# Nanobody variants against a UPF0033 domain-containing protein

The starting design was a nanobody (VHH) modelled against a largely helical surface of a UPF0033 domain-containing protein from Gammaproteobacteria. All structures and binding effects were computed, and none was measured.

Target sequence: MSDAVLRPEACDAELDASGLNCPLPLLKAKMELNRLASGAVLKVISTDAGSQRDFRTFARLAGHELLHEEVEAGIYRYWLRKA

Starting design: QVQLVETGGGLVQPGGSLRLSCTASGFTSNIVYMRWVRQAPGKGLEWLSGILVYDGLTTYADSVKGRFTISRDNAKNTLYLQMNSLQPDDTAVYFCAADSFEFDSEGPFYFGMEYWGQGTQVTVSS

A model of the two together, with the target as the first chain:
């Protein structure tokens, strides 16, 4: 219930990092967020299981908001709002 | 630690060109992302362009796309910004920034360190 309410219906940009391994999904996400305006939402798609720890740590340290994350059949999705 | 030093700033007339350099020194092997950011008088920081070291992928802010070109000389650990068609509103302090990633001893945990140069002044005025 609450996860469905927190999941953004639309995002301002999408980064498909499928097939990429650490640190590439995080690096590409950081560069895309640099390009976006404050408050914009970036959706990231990854197939690297380690990305959950990476994106949680990145959001916390950089001050971005991790709005929602989900995992389904080895596909990890993250919604980050730029601070 | 990593040190970044920008050079190449100065006074240029409108319509002119200028090339900025940023040389990295210290433990540079872990640098993975470099970028240019500027701050105009009385304004906040504006990200201009970035380059990923491992594959050379570049990205630009809309405000400078087509006029500015980012590049990097891997052998010299030097980042460049070629600025063409400069106008008075390009007047700012231009900073070089870099991310250095280090792995901890416990596994693949990824630590990001961010480094900034001192900045170089660019003034566009007739």

Numbering runs sequentially along each chain. In CDR1, binder V32 rested on target L27, while binder Y33 lay against target K30, M31 and N34, hydrogen bonding to the last. CDR2 covered target L24, L27, K28 and M31, and framework W47 met target N34 and R35. Binder D55, D99 and D104 formed salt bridges with target K28, K30 and R53, respectively, and CDR3 aromatics touched target L26, L27 and R53.

Each variant was built on, and compared with, the best design so far, called the parent sequence. Replacements always refer to the binder.

## 1. L57E

After L57E, the binder was predicted to bind tighter. The CDR2 leucine had rested on target M31. Glutamate kept that contact and added a salt bridge to target K28, while binder P108 gained contact with target C22. Glutamate probably suited the spot because its methylenes could lie against methionine while its carboxylate reached lysine. This variant became the parent sequence.

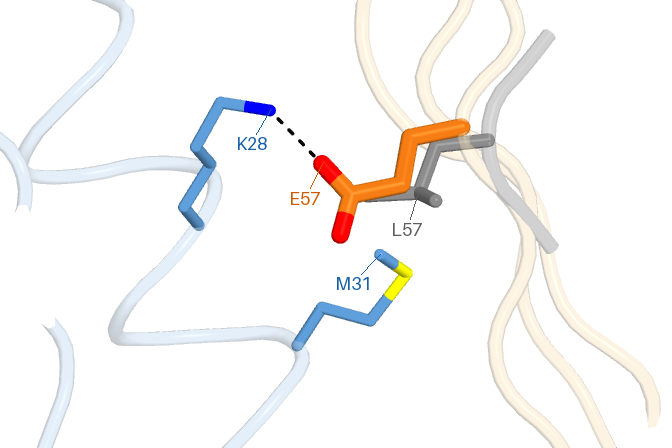
L57E beside target K28 and M31, with the old side chain gray, the new one orange and target residues blue. These views use one predicted model apiece and draw its polar contacts as dashes; only those that persist from model to model count as bonds in the text.

## 2. Y54G+D99Q

Introducing Y54G+D99Q brought a large decline in predicted binding. Binder Y54 had covered target L24, and binder D99 had paired with target K30. The variant could not be placed reliably, and either the lost ring or the lost charge could have been responsible.

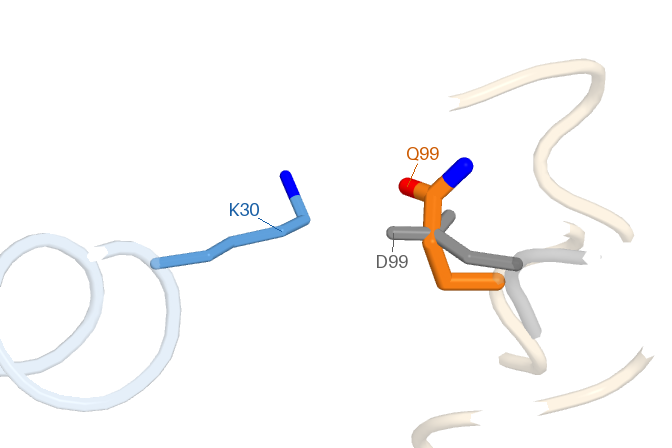
D99Q beside target K30.

## 3. V32I+F109L

For V32I+F109L, computed binding worsened sharply. Binder V32 had sat against target L27, whereas binder F109 had only grazed target R53. Both replacements preserved hydrophobic character, which suggested a problem of shape, but there was no dependable pose to show where.

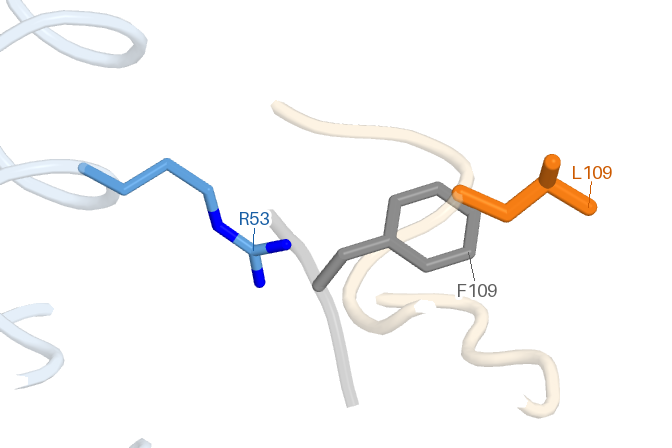
F109L near target R53, with the variant laid onto the parent's pose.

## 4. D99N

After D99N, the binder was expected to bind far more loosely, and no reliable complex emerged. Asparagine is nearly the same size as aspartate but lacks the charge that had paired this CDR3 position with target K30. This single replacement pointed to the salt bridge as an anchor of the interface.

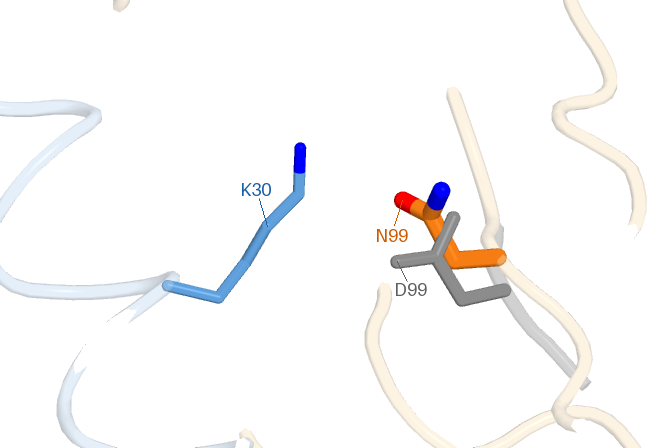
D99N beside target K30.

## 5. F101M+F111R

Introducing F101M+F111R produced a steep decline in modelled binding. Binder F101 had touched target P23 and L27, but methionine kept only P23. Binder F111 had leaned on target L61, which arginine scarcely reached. New contacts elsewhere, including a salt bridge from binder E114 to target K30, did not compensate. Putting a charge beside a hydrophobic patch may have been costly, although the two replacements were not separated.

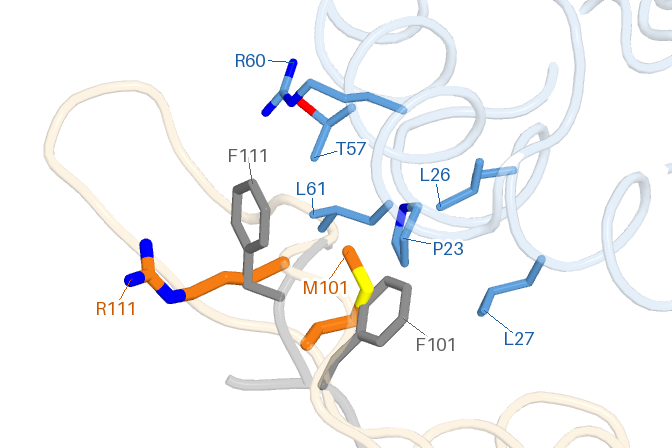
F101M+F111R with nearby target residues, including P23, L27 and L61.

## 6. E57T+D99A

With E57T+D99A, predicted binding worsened greatly and the binder's placement became uncertain. The replacements removed two carboxylates, which had paired with target K28 and K30, respectively. The result agreed with D99N but left the share due to E57T unknown.

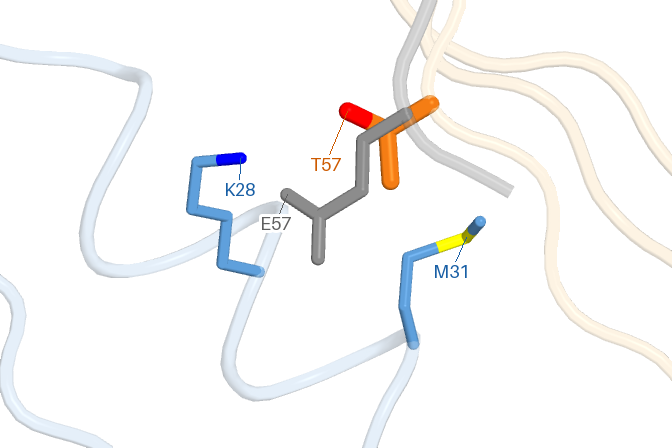
E57T beside target K28 and M31.

## 7. L52P+Y110W

After L52P+Y110W, the binder was predicted to bind much more loosely. Binder L52 had nestled among target L27, K28 and M31, while binder Y110 had brushed target L26, K30, T57, F58 and L61. Proline may have distorted CDR2, or tryptophan may have crowded its neighbors. No trustworthy pose was available to decide.

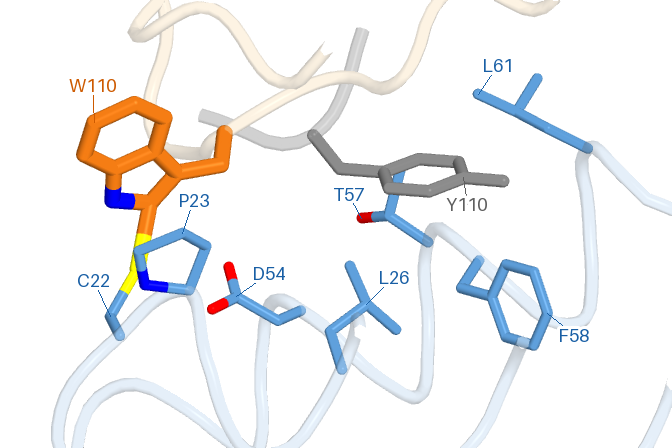
Y110W with surrounding target residues, including L26, T57, F58 and L61.

## 8. P108V

Introducing P108V gave a large decline in computed binding. The CDR3 proline had touched target C22, whereas valine lay against target R53 and T57. Binder F109 picked up target C22 and P23, and binder L52 lost target K28. These exchanges did not explain so large a drop.

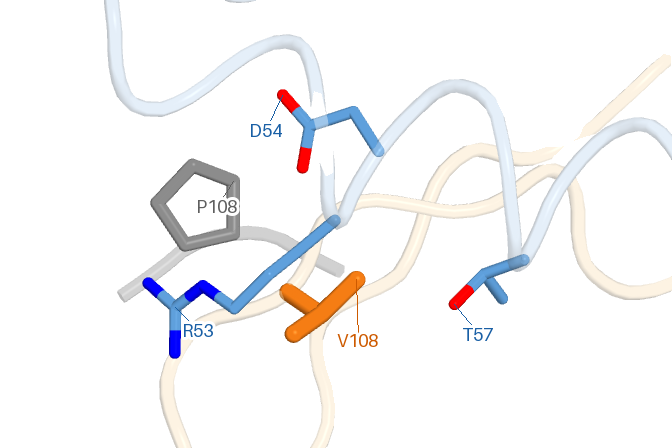
P108V near target R53, D54 and T57, with the parent laid onto the new pose.

## 9. L52K+Y54W

For L52K+Y54W, modelled binding worsened severely, leaving no credible pose. Lysine brought a positive charge to a position that had faced hydrophobic target L27 and M31 and positively charged K28, a plausible mismatch. The larger ring at binder position 54, next to target L24, may also have contributed.

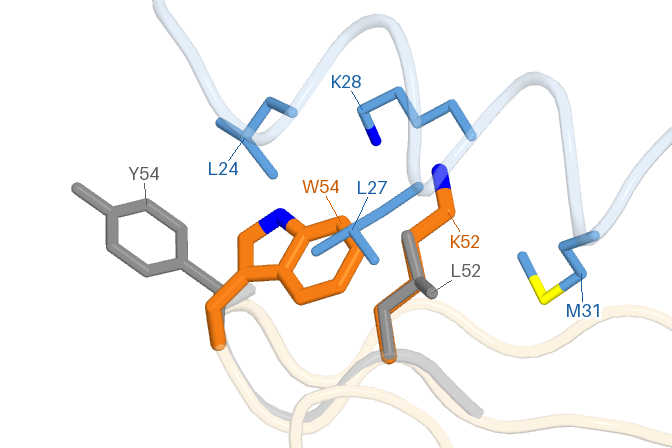
L52K+Y54W near target L24, L27, K28 and M31, with the variant laid onto the parent's pose.

## 10. T59I+Y110E

After T59I+Y110E, the binder was expected to bind more loosely. Isoleucine retained threonine's contacts with target M31 and R35 and added target E32. Binder E110 settled on target T57 in place of tyrosine's several light contacts, and binder L52 lost target K28. A carboxylate near hydrophobic residues, or a nonpolar group beside target E32, could have outweighed the added packing.

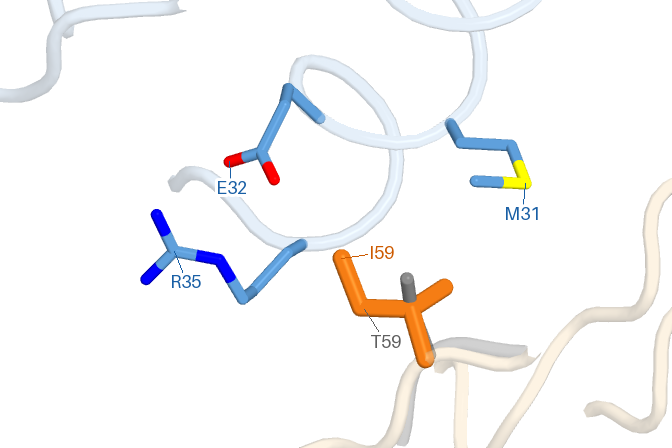
T59I beside target M31, E32 and R35.

## 11. L52A

Introducing L52A caused a large decline in predicted binding, and the complex could not be modelled with confidence. A methyl group was probably too short to fill the space that leucine had occupied among target L27, K28 and M31.

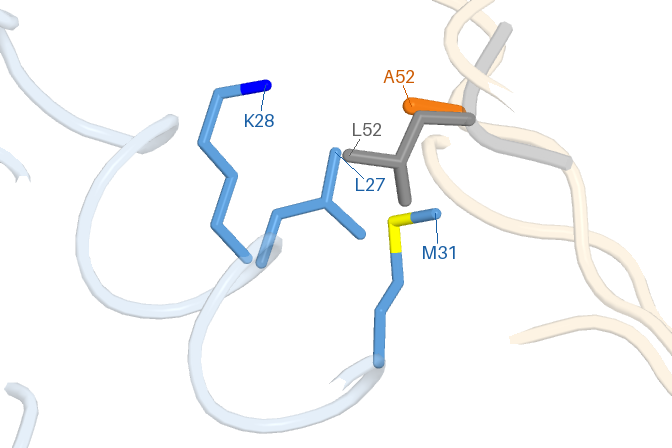
L52A beside target L27, K28 and M31.

## 12. P108Q

With P108Q, computed binding worsened greatly. In place of proline's contact with target C22, glutamine lay against target R53 and T57, hydrogen bonding to the R53 backbone and to T57. The added bonds did not account for the outcome. One possible cost was a change in the loop's preferred shape.

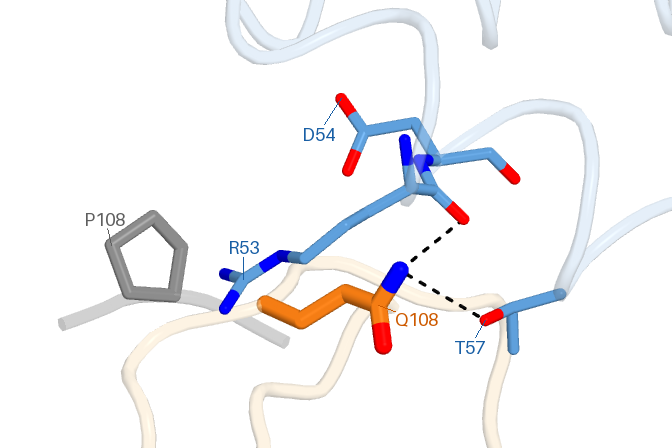
P108Q near target R53, D54 and T57, with the parent laid onto the new pose.

## 13. D55Y

After D55Y, the binder was predicted to bind more loosely. The salt bridge to target K28 disappeared, and the new tyrosine took over target L24 from binder Y54. Binder E57 also lost target M31. The replacement apparently gave up a charge pair to cover a leucine that was already covered. The parent sequence still carried only L57E.

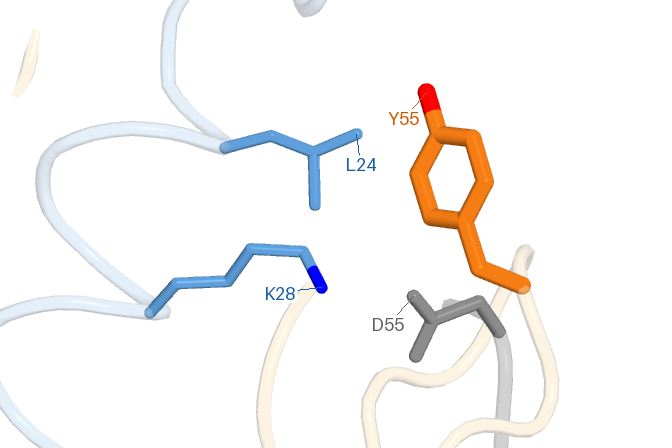
D55Y beside target L24 and K28.

## 14. L52I+F101G

Introducing L52I+F101G yielded an improvement in modelled binding. Isoleucine held target L27 and M31 but released K28, and glycine made no lasting target contact. Binder F109 now covered target P23 and L27, the former partners of binder F101, while binder P108 shifted from target C22 to R53. Removing one ring may have made room for another, though neither replacement could be credited alone. Both entered the parent sequence.

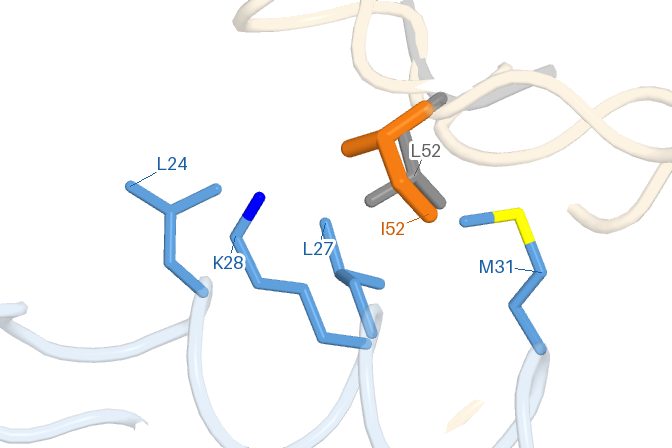
L52I beside target L24, L27, K28 and M31.

## 15. G50N+Y54L

For G50N+Y54L, predicted binding worsened. Asparagine pressed against target M31, which glycine had hardly reached, and leucine preserved the contact with target L24. However, binder Y33 traded its hydrogen bond to target N34 for one to the backbone of target L27, and binder W47 also lost N34. Disruption around that target residue was a plausible cause.

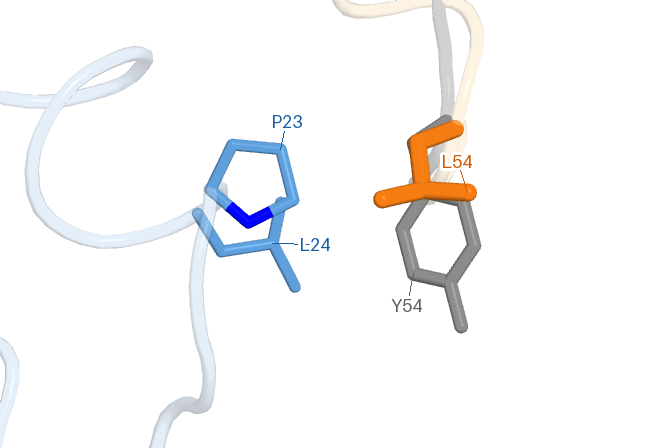
Y54L beside target P23 and L24.

## 16. G101L+F109L

After G101L+F109L, the binder was expected to bind about as before. Binder L101 gained target P23. Binder L109 kept target P23 and a backbone hydrogen bond to target D54, but exchanged packing against target L26 and L27 for C22 and D54. Gains and losses seemed to cancel, and the parent sequence was retained.

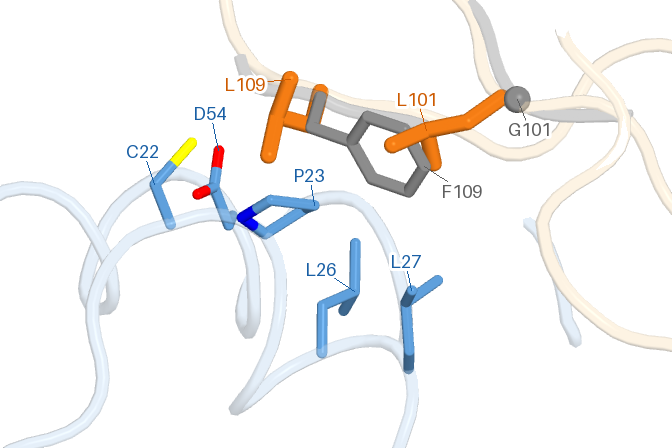
G101L+F109L near target C22, P23, L26, L27 and D54.

## 17. F103Y+P108N

Introducing F103Y+P108N gave an improvement in computed binding. Binder F103 had made no stable target contact, and tyrosine only skimmed target P23. Binder P108 had rested on target R53, D54 and T57, whereas asparagine concentrated on R53 and hydrogen bonded to it. Binder F109 lost its backbone bond to target D54. A short polar side chain may have fitted where valine and glutamine had not, but those were tried in an earlier parent sequence and without F103Y. Both replacements were kept.

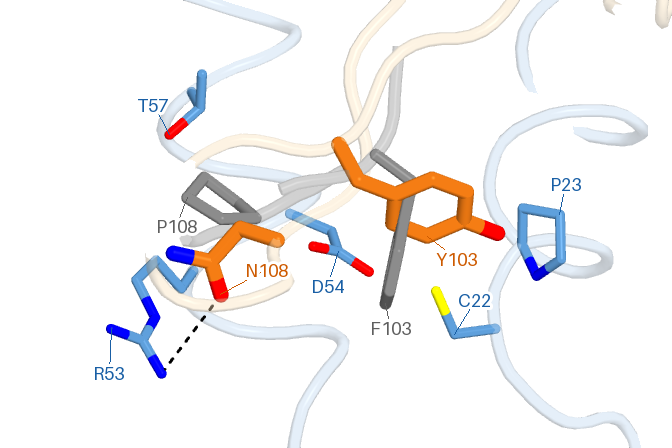
F103Y+P108N near target C22, P23, R53, D54 and T57.

## The resulting design and the target's preferences

The best design overall carried L52I+L57E+F101G+F103Y+P108N. It ranked far above the start in predicted binding, and its interface was modelled with confidence.

Final design: QVQLVETGGGLVQPGGSLRLSCTASGFTSNIVYMRWVRQAPGKGLEWLSGIIVYDGETTYADSVKGRFTISRDNAKNTLYLQMNSLQPDDTAVYFCAADSGEYDSEGNFYFGMEYWGQGTQVTVSS

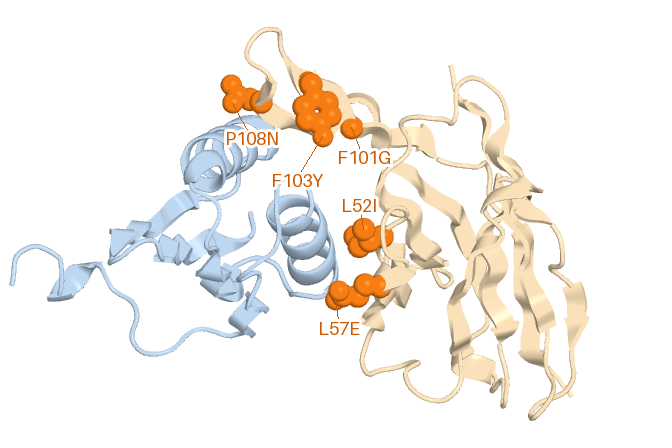
The final complex, with the target pale blue, the binder pale orange and side chains that differ from the start as orange spheres.

The predictions favored hydrophobic packing bordered by acidic side chains. Binder V32, I52, F109 and F111 shared target L27, and the two phenylalanines also covered target L26. Around them, binder D55 and E57 paired with target K28, binder D99 with target K30, and binder E106 with target R53. Binder Y33 and W47 held target N34. Glycine at binder position 101 and asparagine at 108 were each favored as part of a pair.

The models argued against neutralizing binder D55 or D99, shrinking position 52 to alanine, or putting valine or glutamine at 108. Paired replacements also cautioned, less directly, against proline at binder position 52 and charges at 52, 110 or 111. Above all, the predictions favored leucine or isoleucine at binder position 52 and carboxylates facing target K28 and K30.